Editing a minibinder against an Acinetobacter surface-adhesin E family protein

The target is a surface-adhesin E family protein from the Acinetobacter calcoaceticus/baumannii complex.

Target sequence: MNMKFKLLFLLTLTIFINQSIFANMKVLMHSDEKQDTHVLKNTITQVKSNIKRYWLETRYKEDVEYQNTIVYKKGQYTKELYESNCQQNTYKNLVRIVYNEDNTVQDSFTRTDKEIVVKHVVPESNGEEVQNYVCKN

Starting binder: SREEADRVVDAAKAKIFEEKGKEFGIEKPEDMEMEVMHRKKIGDKTYVAAIVKTNKGELYALLVEVDKNGKATILKIKKIQ

In silico complex, binder last:
């Protein structure tokens, strides 16, 4: 076996391992023509009995407009911090960070206690899929 | 600061109640179901994007400007549900 083959094999193995590690870090929850949403698996923590804290990532595949104003541009993504109560089947959003495609932060919003809203999971929603996943992991 | 953010949100809520409370069927500002979707300070002014639920379950999106003295102005309002 010559040295070029051994080096090439080692490089491909390194790439494969890295790709596998990144795939295990994000779990796809929802995908459509407009956006993909993943749970960041390695961010799931139990902060209390029945309380999970985790990050969601949403990547936009097209411009998102509201009242003729672009809110998210194609290629932007958000990371959002949630807390879920697995006993009461509720959740709350704590932080939203908006990233540009080049990974720079465009904006961030951290909710105060007065701004936090506890919501009940809606059956058969994308939110239910996320809740079930984080509460089991 | 958290205290400044809370004052801004309270001012926005009070202004929405003042202008739309009767139309929304809300008797007191504290009864208003409001979710802050975003808050951003630009210069001396803070912009609050909020969703308010009426007594009939309708949803309205509002954009409120709050100046450094706590004076709030509704810049935009739209029914979204």
């Amino acid at each position: 076996m010559n040295m070029k083959f051994k080096l090439l094999f080692l490089l491909t193995l390194t790439i494969f391992i890295n790709q596998s590690i990144f795939a295990n870090m994000k779990v796809l929850m929802h995908s459509d023509e407009k956006q993909d949403t993943h749970v960041l698996k390695n961010t799931i923590t139990q902060v209390k009995s029945n309380i999970k804290r985790y990050w969601l990532e949403t990547r936009y595949k097209e411009d998102v407009e509201y009242q003729n104003t672009i809110v998210y541009k194609k290629g932007q993504y958000t990371k959002e911090l949630y807390e879920s109560n697995c006993q009461q089947n509720t959740y709350k959003n704590l932080v939203r960070i908006v990233y540009n495609e080049d990974n720079t932060v465009q904006d961030s919003f951290t909710r105060t206690d007065k701004e936090i809203v506890v919501k009940h999971v809606v059956p058969e929603s994308n939110g239910e899929e996320v809740q079930n996943y984080v509460c089991k992991n | 600061s958290r205290e400044e953010a809370d004052r801004v949100v309270d001012a926005a809520k009070a202004k929405i109640f003042e202008e739309k409370g009767k139309e929304f069927g809300i008797e007191k500002p504290e009864d208003m179901e409001m979710e802050v979707m975003h808050r951003k300070k630009i210069g001396d002014k803070t912009y609050v994007a909020a969703i308010v639920k009426t007594n009939k379950g309708e949803l309205y999106a509002l954009l409120v400007e709050v100046d450094k003295n706590g004076k709030a102005t509704i810049l935009k309002i739209k029914k979204i549900q």

Every structure and binding outcome here is predicted by computation rather than measured.

1. Problem: What does p.Glu35Tyr, in the binder's first strand, do to the starting design? Solution: Predicted binding is reduced. Glu35 forms salt bridges with target Arg111 and Lys119 and touches Val117. Tyrosine reaches the same residues and hydrogen-bonds to Arg111, but probably cannot make up for the missing negative charge.

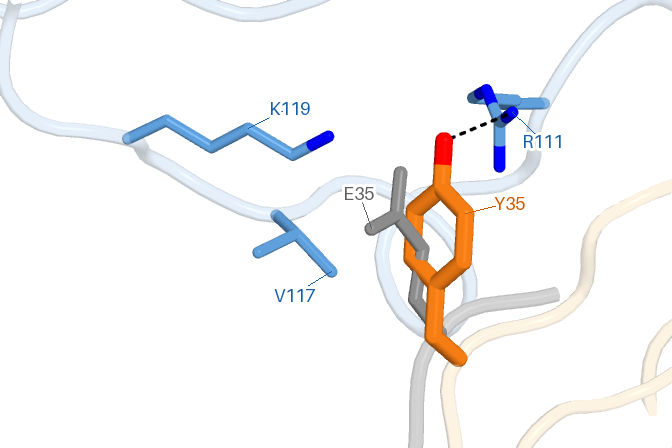
Close-up of p.Glu35Tyr with target Arg111, Val117 and Lys119, showing the old side chain in gray, the new in orange and the target's residues in blue. Here and below, any dashes link polar atoms that lie close in one sampled model; the text goes by what most predictions agree on, which may be fewer bonds.

2. Problem: How does p.Met37Gln, in the same strand, fare? Solution: Predicted binding is essentially unchanged. Either residue hydrogen-bonds to target Arg96 through its backbone, which may explain the tolerance. The pose shifts, trading some contacts elsewhere, and the starting design remains the working design.

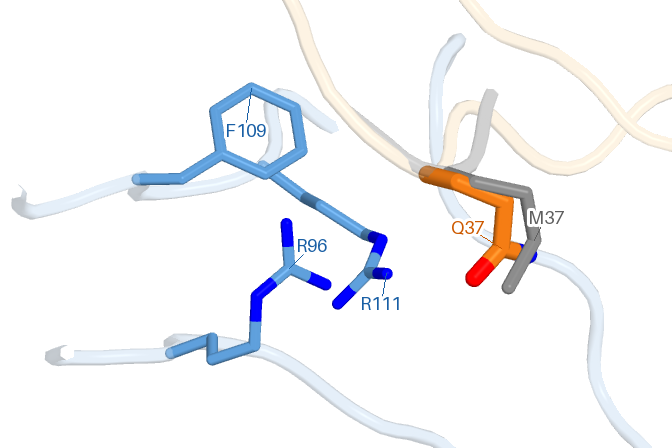
Close-up of p.Met37Gln with target Arg96, Phe109 and Arg111.

3. Problem: What follows from p.Arg39Asn, further along that strand? Solution: Predicted binding is greatly reduced. Arg39 lies against target Phe109, hydrogen-bonds to the Thr110 backbone and forms a salt bridge with Glu115. The mutant cannot be placed reliably, plausibly because asparagine lacks both the reach and the charge.

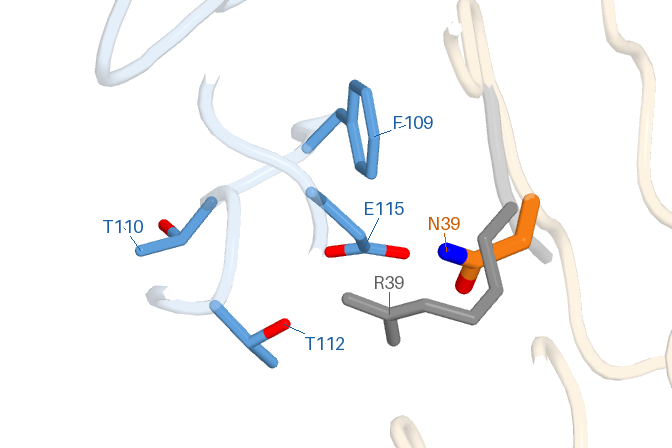
The p.Arg39Asn mutant laid onto the earlier pose, with target Phe109, Thr110, Thr112 and Glu115.

4. Problem: What is the effect of p.Glu35His? Solution: This edit reduces predicted binding. Histidine keeps the contact with target Val117 but loses the salt bridges to Arg111 and Lys119. As with tyrosine, a largely neutral ring seems a poor substitute for an acid beside these basic residues.

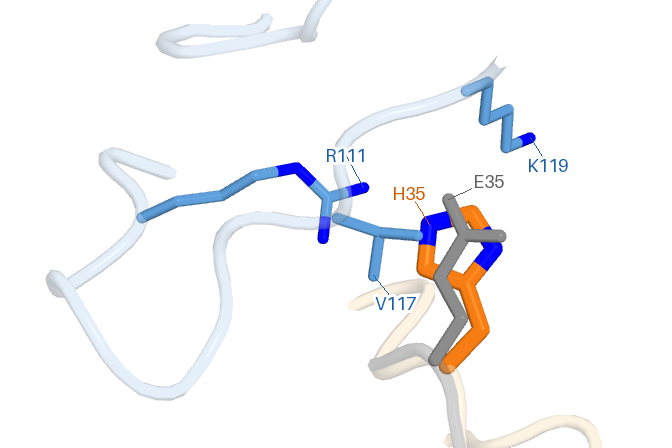
Close-up of p.Glu35His with target Arg111, Val117 and Lys119.

5. Problem: How does p.Arg39Ile compare with the working design? Solution: Predicted binding falls sharply, and no dependable pose emerges. Isoleucine is hydrophobic, like target Phe109, but its side chain cannot reproduce arginine's bonds to Thr110 and Glu115.

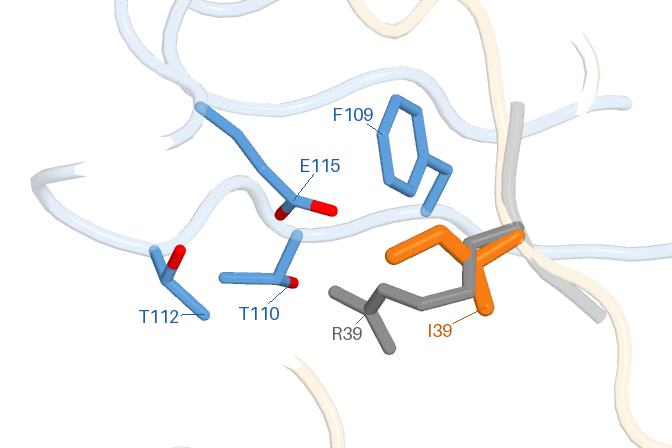
The p.Arg39Ile mutant laid onto the earlier pose, with target Phe109, Thr110, Thr112 and Glu115.

6. Problem: What happens with p.Arg39Trp? Solution: Predicted binding is greatly reduced, with the binder's placement left uncertain. Tryptophan offers a broad ring and a hydrogen-bond donor, but no charge to pair with target Glu115. Size alone apparently does not replace arginine.

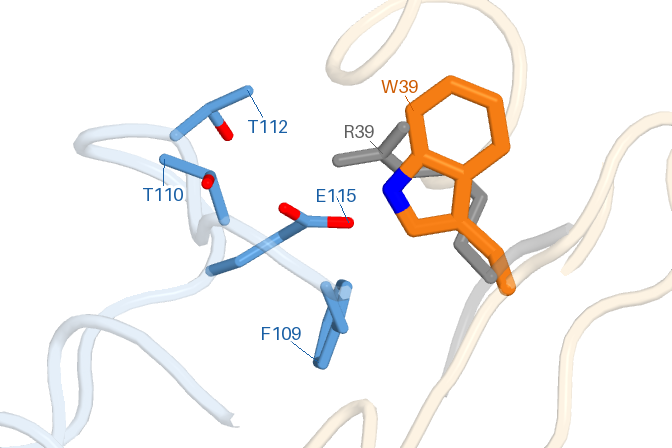
The p.Arg39Trp mutant laid onto the earlier pose, with target Phe109, Thr110, Thr112 and Glu115.

7. Problem: What comes of p.Lys40Arg, also in the first strand? Solution: Predicted binding is improved, and this mutant becomes the working design. Arginine keeps lysine's packing and salt bridge with target Asp107 while the pose shifts. Binder His38 now meets target Ile70, binder Ile51 meets Gln67 and binder Ala61 meets Asn68, whereas binder Lys76 and Lys78 leave Gln67. The gain may come from this reseating or from arginine's broader charged head.

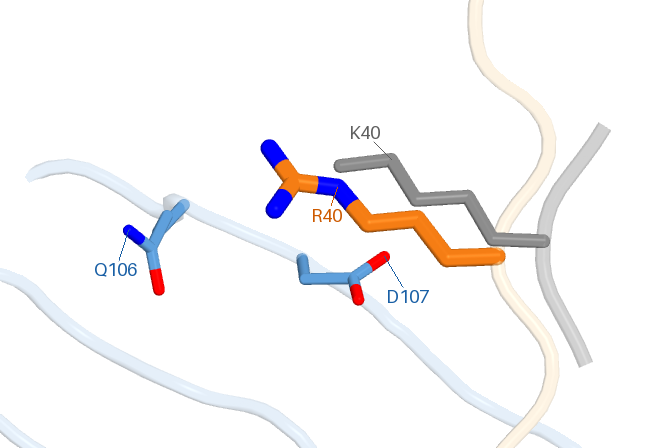
Close-up of p.Lys40Arg with target Gln106 and Asp107.

8. Problem: How does p.Ala49Leu, in the second strand, perform? Solution: It reduces predicted binding. Alanine only grazes target Thr69, while leucine presses against Thr69 and Ile70. Binder Ala61 loses touch with target Asn68, so the added bulk may disturb the neighboring fit.

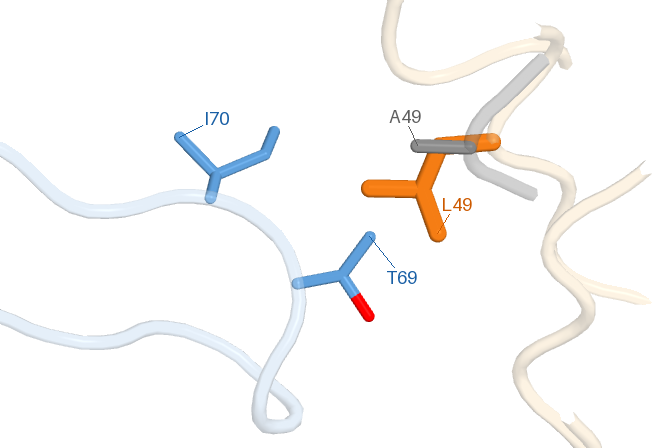
Close-up of p.Ala49Leu with target Thr69 and Ile70.

9. Problem: What does p.His38Trp do in the first strand? Solution: Predicted binding drops steeply. His38 nestles among target Ile70, Asp107 and Phe109 and hydrogen-bonds to Arg96 and Asp107. No reliable pose is found with tryptophan, which is probably too large for this space.

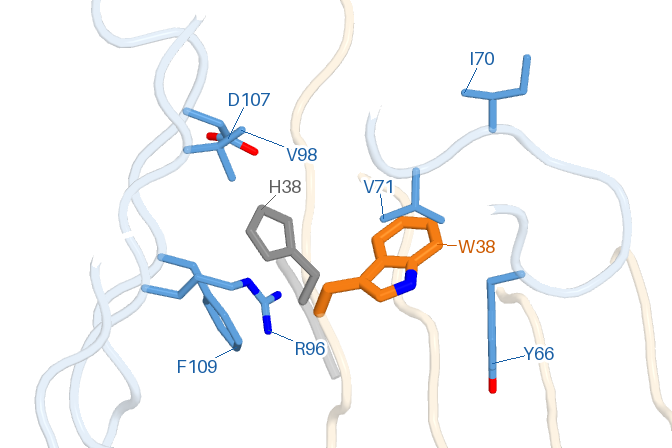
Close-up of p.His38Trp with target Tyr66, Ile70, Val71, Arg96, Val98, Asp107 and Phe109.

10. Problem: What is the result of p.Arg2Glu, in the first helix? Solution: Predicted binding is improved, and the edit joins Arg40 in the working design. Glutamate retains arginine's contact with target Thr112 and adds a hydrogen bond to the backbone of Asp113. That bond may outweigh the repulsion from Asp113's nearby negative charge.

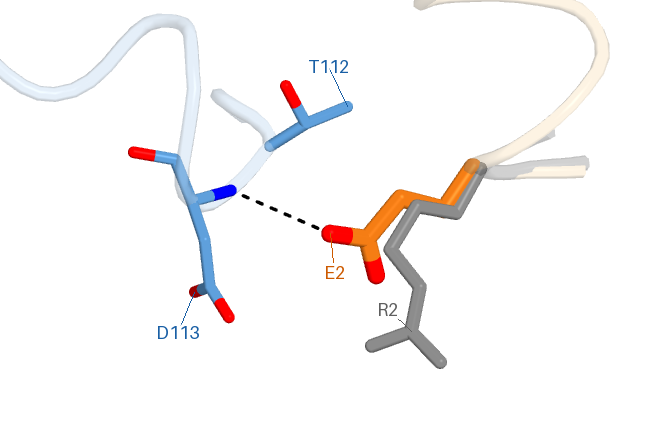
Close-up of p.Arg2Glu with target Thr112 and Asp113.

11. Problem: How does p.Lys78Arg, in the fourth strand, fare? Solution: Predicted binding stays about level, and the edit is not kept. Both long, basic side chains rest against target Asn68, and arginine adds no new interaction.

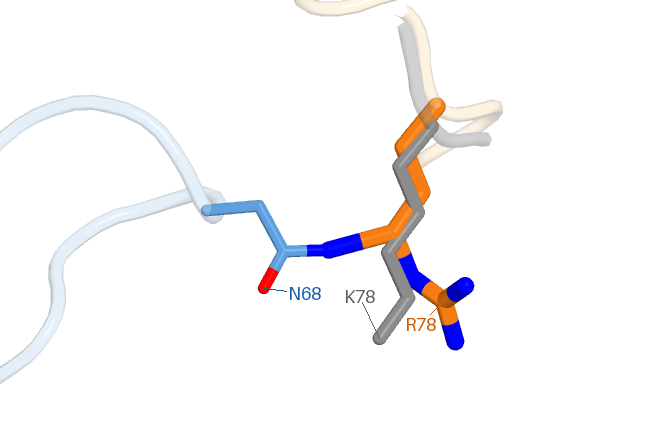
Close-up of p.Lys78Arg with target Asn68.

12. Problem: What does p.Glu35Tyr do in the present working design? Solution: Predicted binding is greatly reduced. Tyrosine hydrogen-bonds to target Arg111 and lies along Arg111, Val117 and Lys119, but glutamate's salt bridge to Lys119 disappears. So does the one between binder Lys76 and target Glu65, which may contribute to the steep fall.

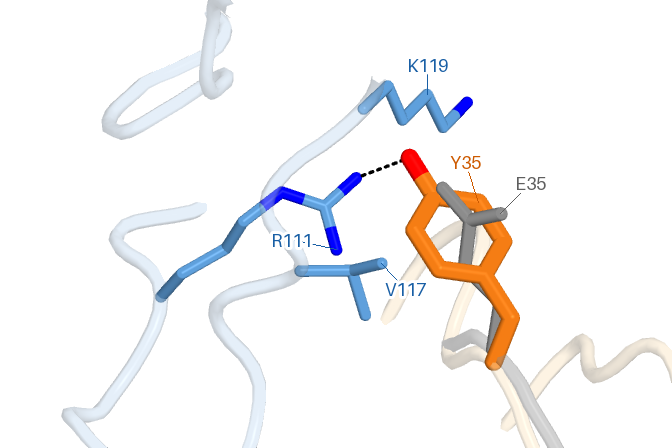
Close-up of p.Glu35Tyr with target Arg111, Val117 and Lys119.

13. Problem: What follows from p.His38Ser? Solution: Predicted binding is about the same, and His38 stays. Serine gives up the hydrogen bonds to target Arg96 and Asp107 and only brushes those residues, Ile70 and Phe109. Taken with the tryptophan mutant, this suggests that avoiding crowding matters more here than histidine's bonds.

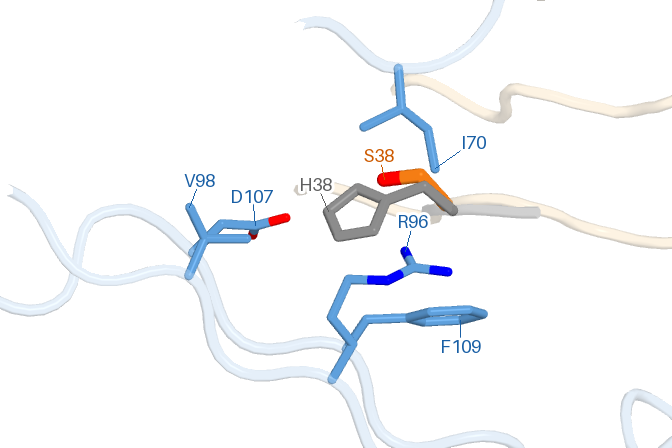
Close-up of p.His38Ser with target Ile70, Arg96, Val98, Asp107 and Phe109.

14. Problem: What is the effect of p.Val9Ala, in the first helix? Solution: The mutant shows reduced predicted binding. Valine touches target Glu115 lightly, and alanine makes no lasting contact. So small a loss explains little, and valine may also support the binder's own fold.

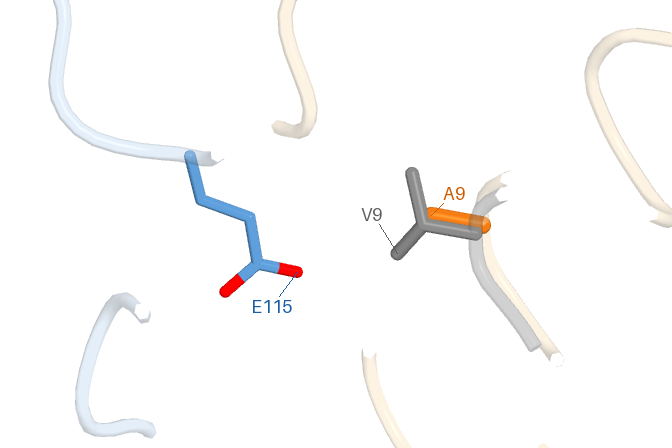
Close-up of p.Val9Ala with target Glu115.

15. Problem: How does p.Ala61Ile, in the third strand, compare? Solution: Predicted binding is reduced. Alanine skims target Gln67, Asn68 and Thr69, while isoleucine sits firmly against Gln67 and Thr69. Binder His38 loses contact with target Ile70, suggesting that, as at position 49, bulk beside this target segment unsettles the fit.

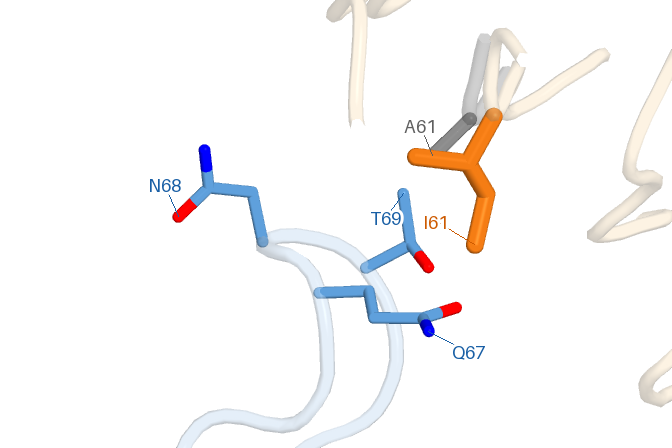
Close-up of p.Ala61Ile with target Gln67, Asn68 and Thr69.

16. Problem: What happens with p.Ile80Val, in the binder's terminal loop? Solution: There is little change in predicted binding, so Ile80 is retained. Isoleucine leans on target Gln67, whereas the shorter valine scarcely reaches Gln67 and Asn68. This contact seems to contribute little.

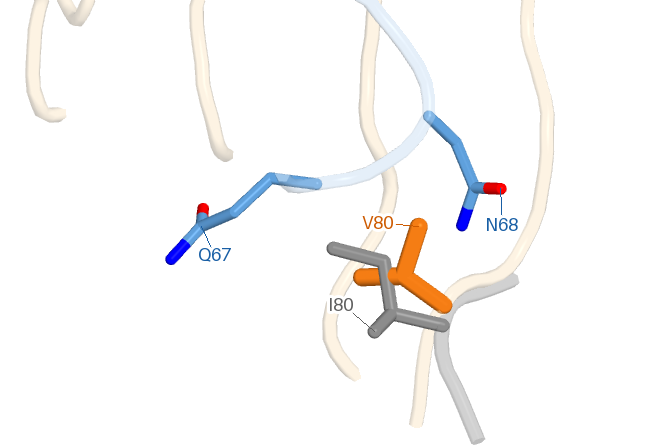
Close-up of p.Ile80Val with target Gln67 and Asn68.

17. Problem: What comes of p.Leu63Phe, in the third strand? Solution: Predicted binding is greatly reduced. Neither residue makes steady contact with the target, so the effect is presumably indirect, perhaps through the binder's internal packing. Binder Glu2 loses its hydrogen bond to target Asp113, and binder Asp6 its packing against Thr112. New contacts with target Lys114, Glu115 and Val117 do not compensate.

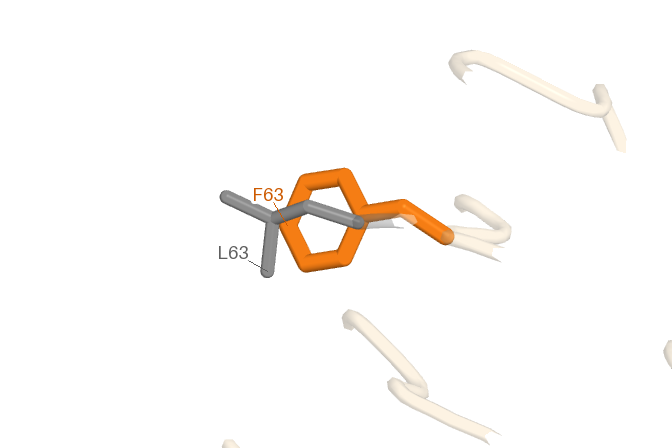
Close-up of p.Leu63Phe, with no target residue near enough to be drawn.

18. Problem: How does p.Arg39Phe perform? Solution: It sharply reduces predicted binding and leaves no trustworthy pose. A phenyl ring could in principle stack with target Phe109, but cannot replace arginine's bonds to Thr110 and Glu115. Every replacement tried here lacks the positive charge, which is therefore likely to matter.

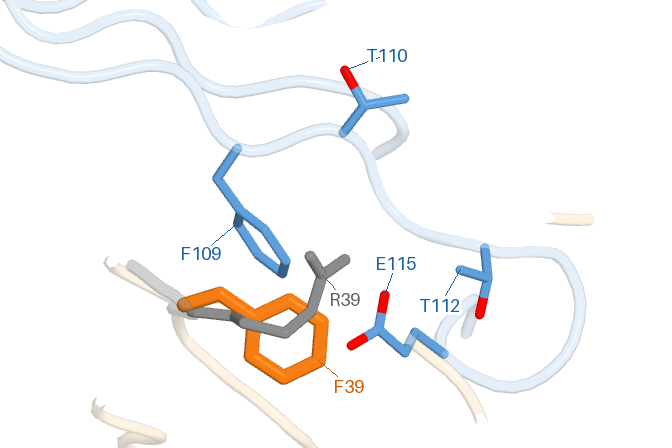
The p.Arg39Phe mutant laid onto the earlier pose, with target Phe109, Thr110, Thr112 and Glu115.

19. Problem: What does p.Ile80Thr do? Solution: Predicted binding is essentially unchanged, and the edit is not carried forward. Like valine, threonine only grazes target Gln67 and Asn68, while binder Ala49 gains contact with target Ile70. Position 80 appears to accept a smaller residue, polar or not.

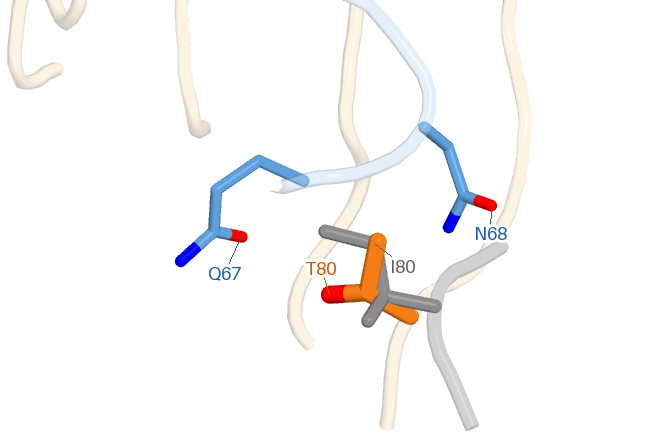
Close-up of p.Ile80Thr with target Gln67 and Asn68.

The best design overall is p.Arg2Glu/p.Lys40Arg, with a confidently modelled interface and greatly improved predicted binding over the start.

Final binder: SEEEADRVVDAAKAKIFEEKGKEFGIEKPEDMEMEVMHRRKIGDKTYVAAIVKTNKGELYALLVEVDKNGKATILKIKKIQ

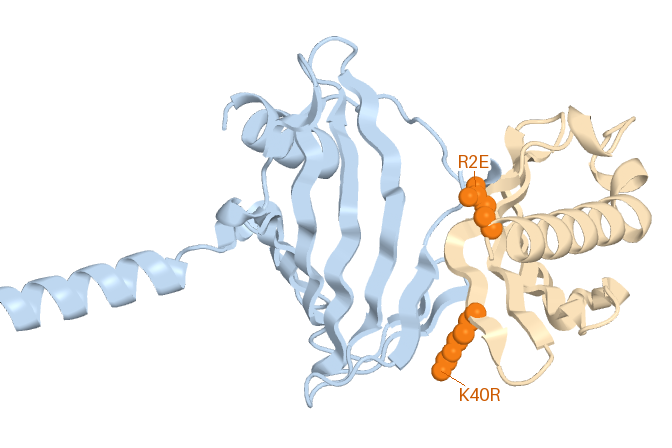
The whole final complex, with the target pale blue, the binder pale orange and the side chains that differ from the start as orange spheres.

What does this target want from a binder? The predictions favor a first strand with well-matched charges: glutamate at binder position 35 facing target Lys119, arginine at 39 reaching Phe109, Thr110 and Glu115, and arginine at 40 paired with Asp107. Binder Val36 and Met37 add backbone hydrogen bonds to target Arg111 and Arg96. Position 37 also accepts glutamine, and 38 takes histidine or serine.

In the first helix, the predictions favor Glu2 beside the target Asp113 backbone, and valine over alanine at 9. Binder Asp6 and Asp10 engage target Thr112 and Lys114, and binder Lys76 engages target Glu65 and Asn68, though none of these was varied. Positions 78 and 80 tolerate the modest changes tried.

The edits to avoid, by these predictions, are those that remove the charge at 35 or 39, or add bulk at 38, 49, 61 or 63. Beside target Gln67 to Ile70, small alanines at 49 and 61 are favored even though larger residues make more contact.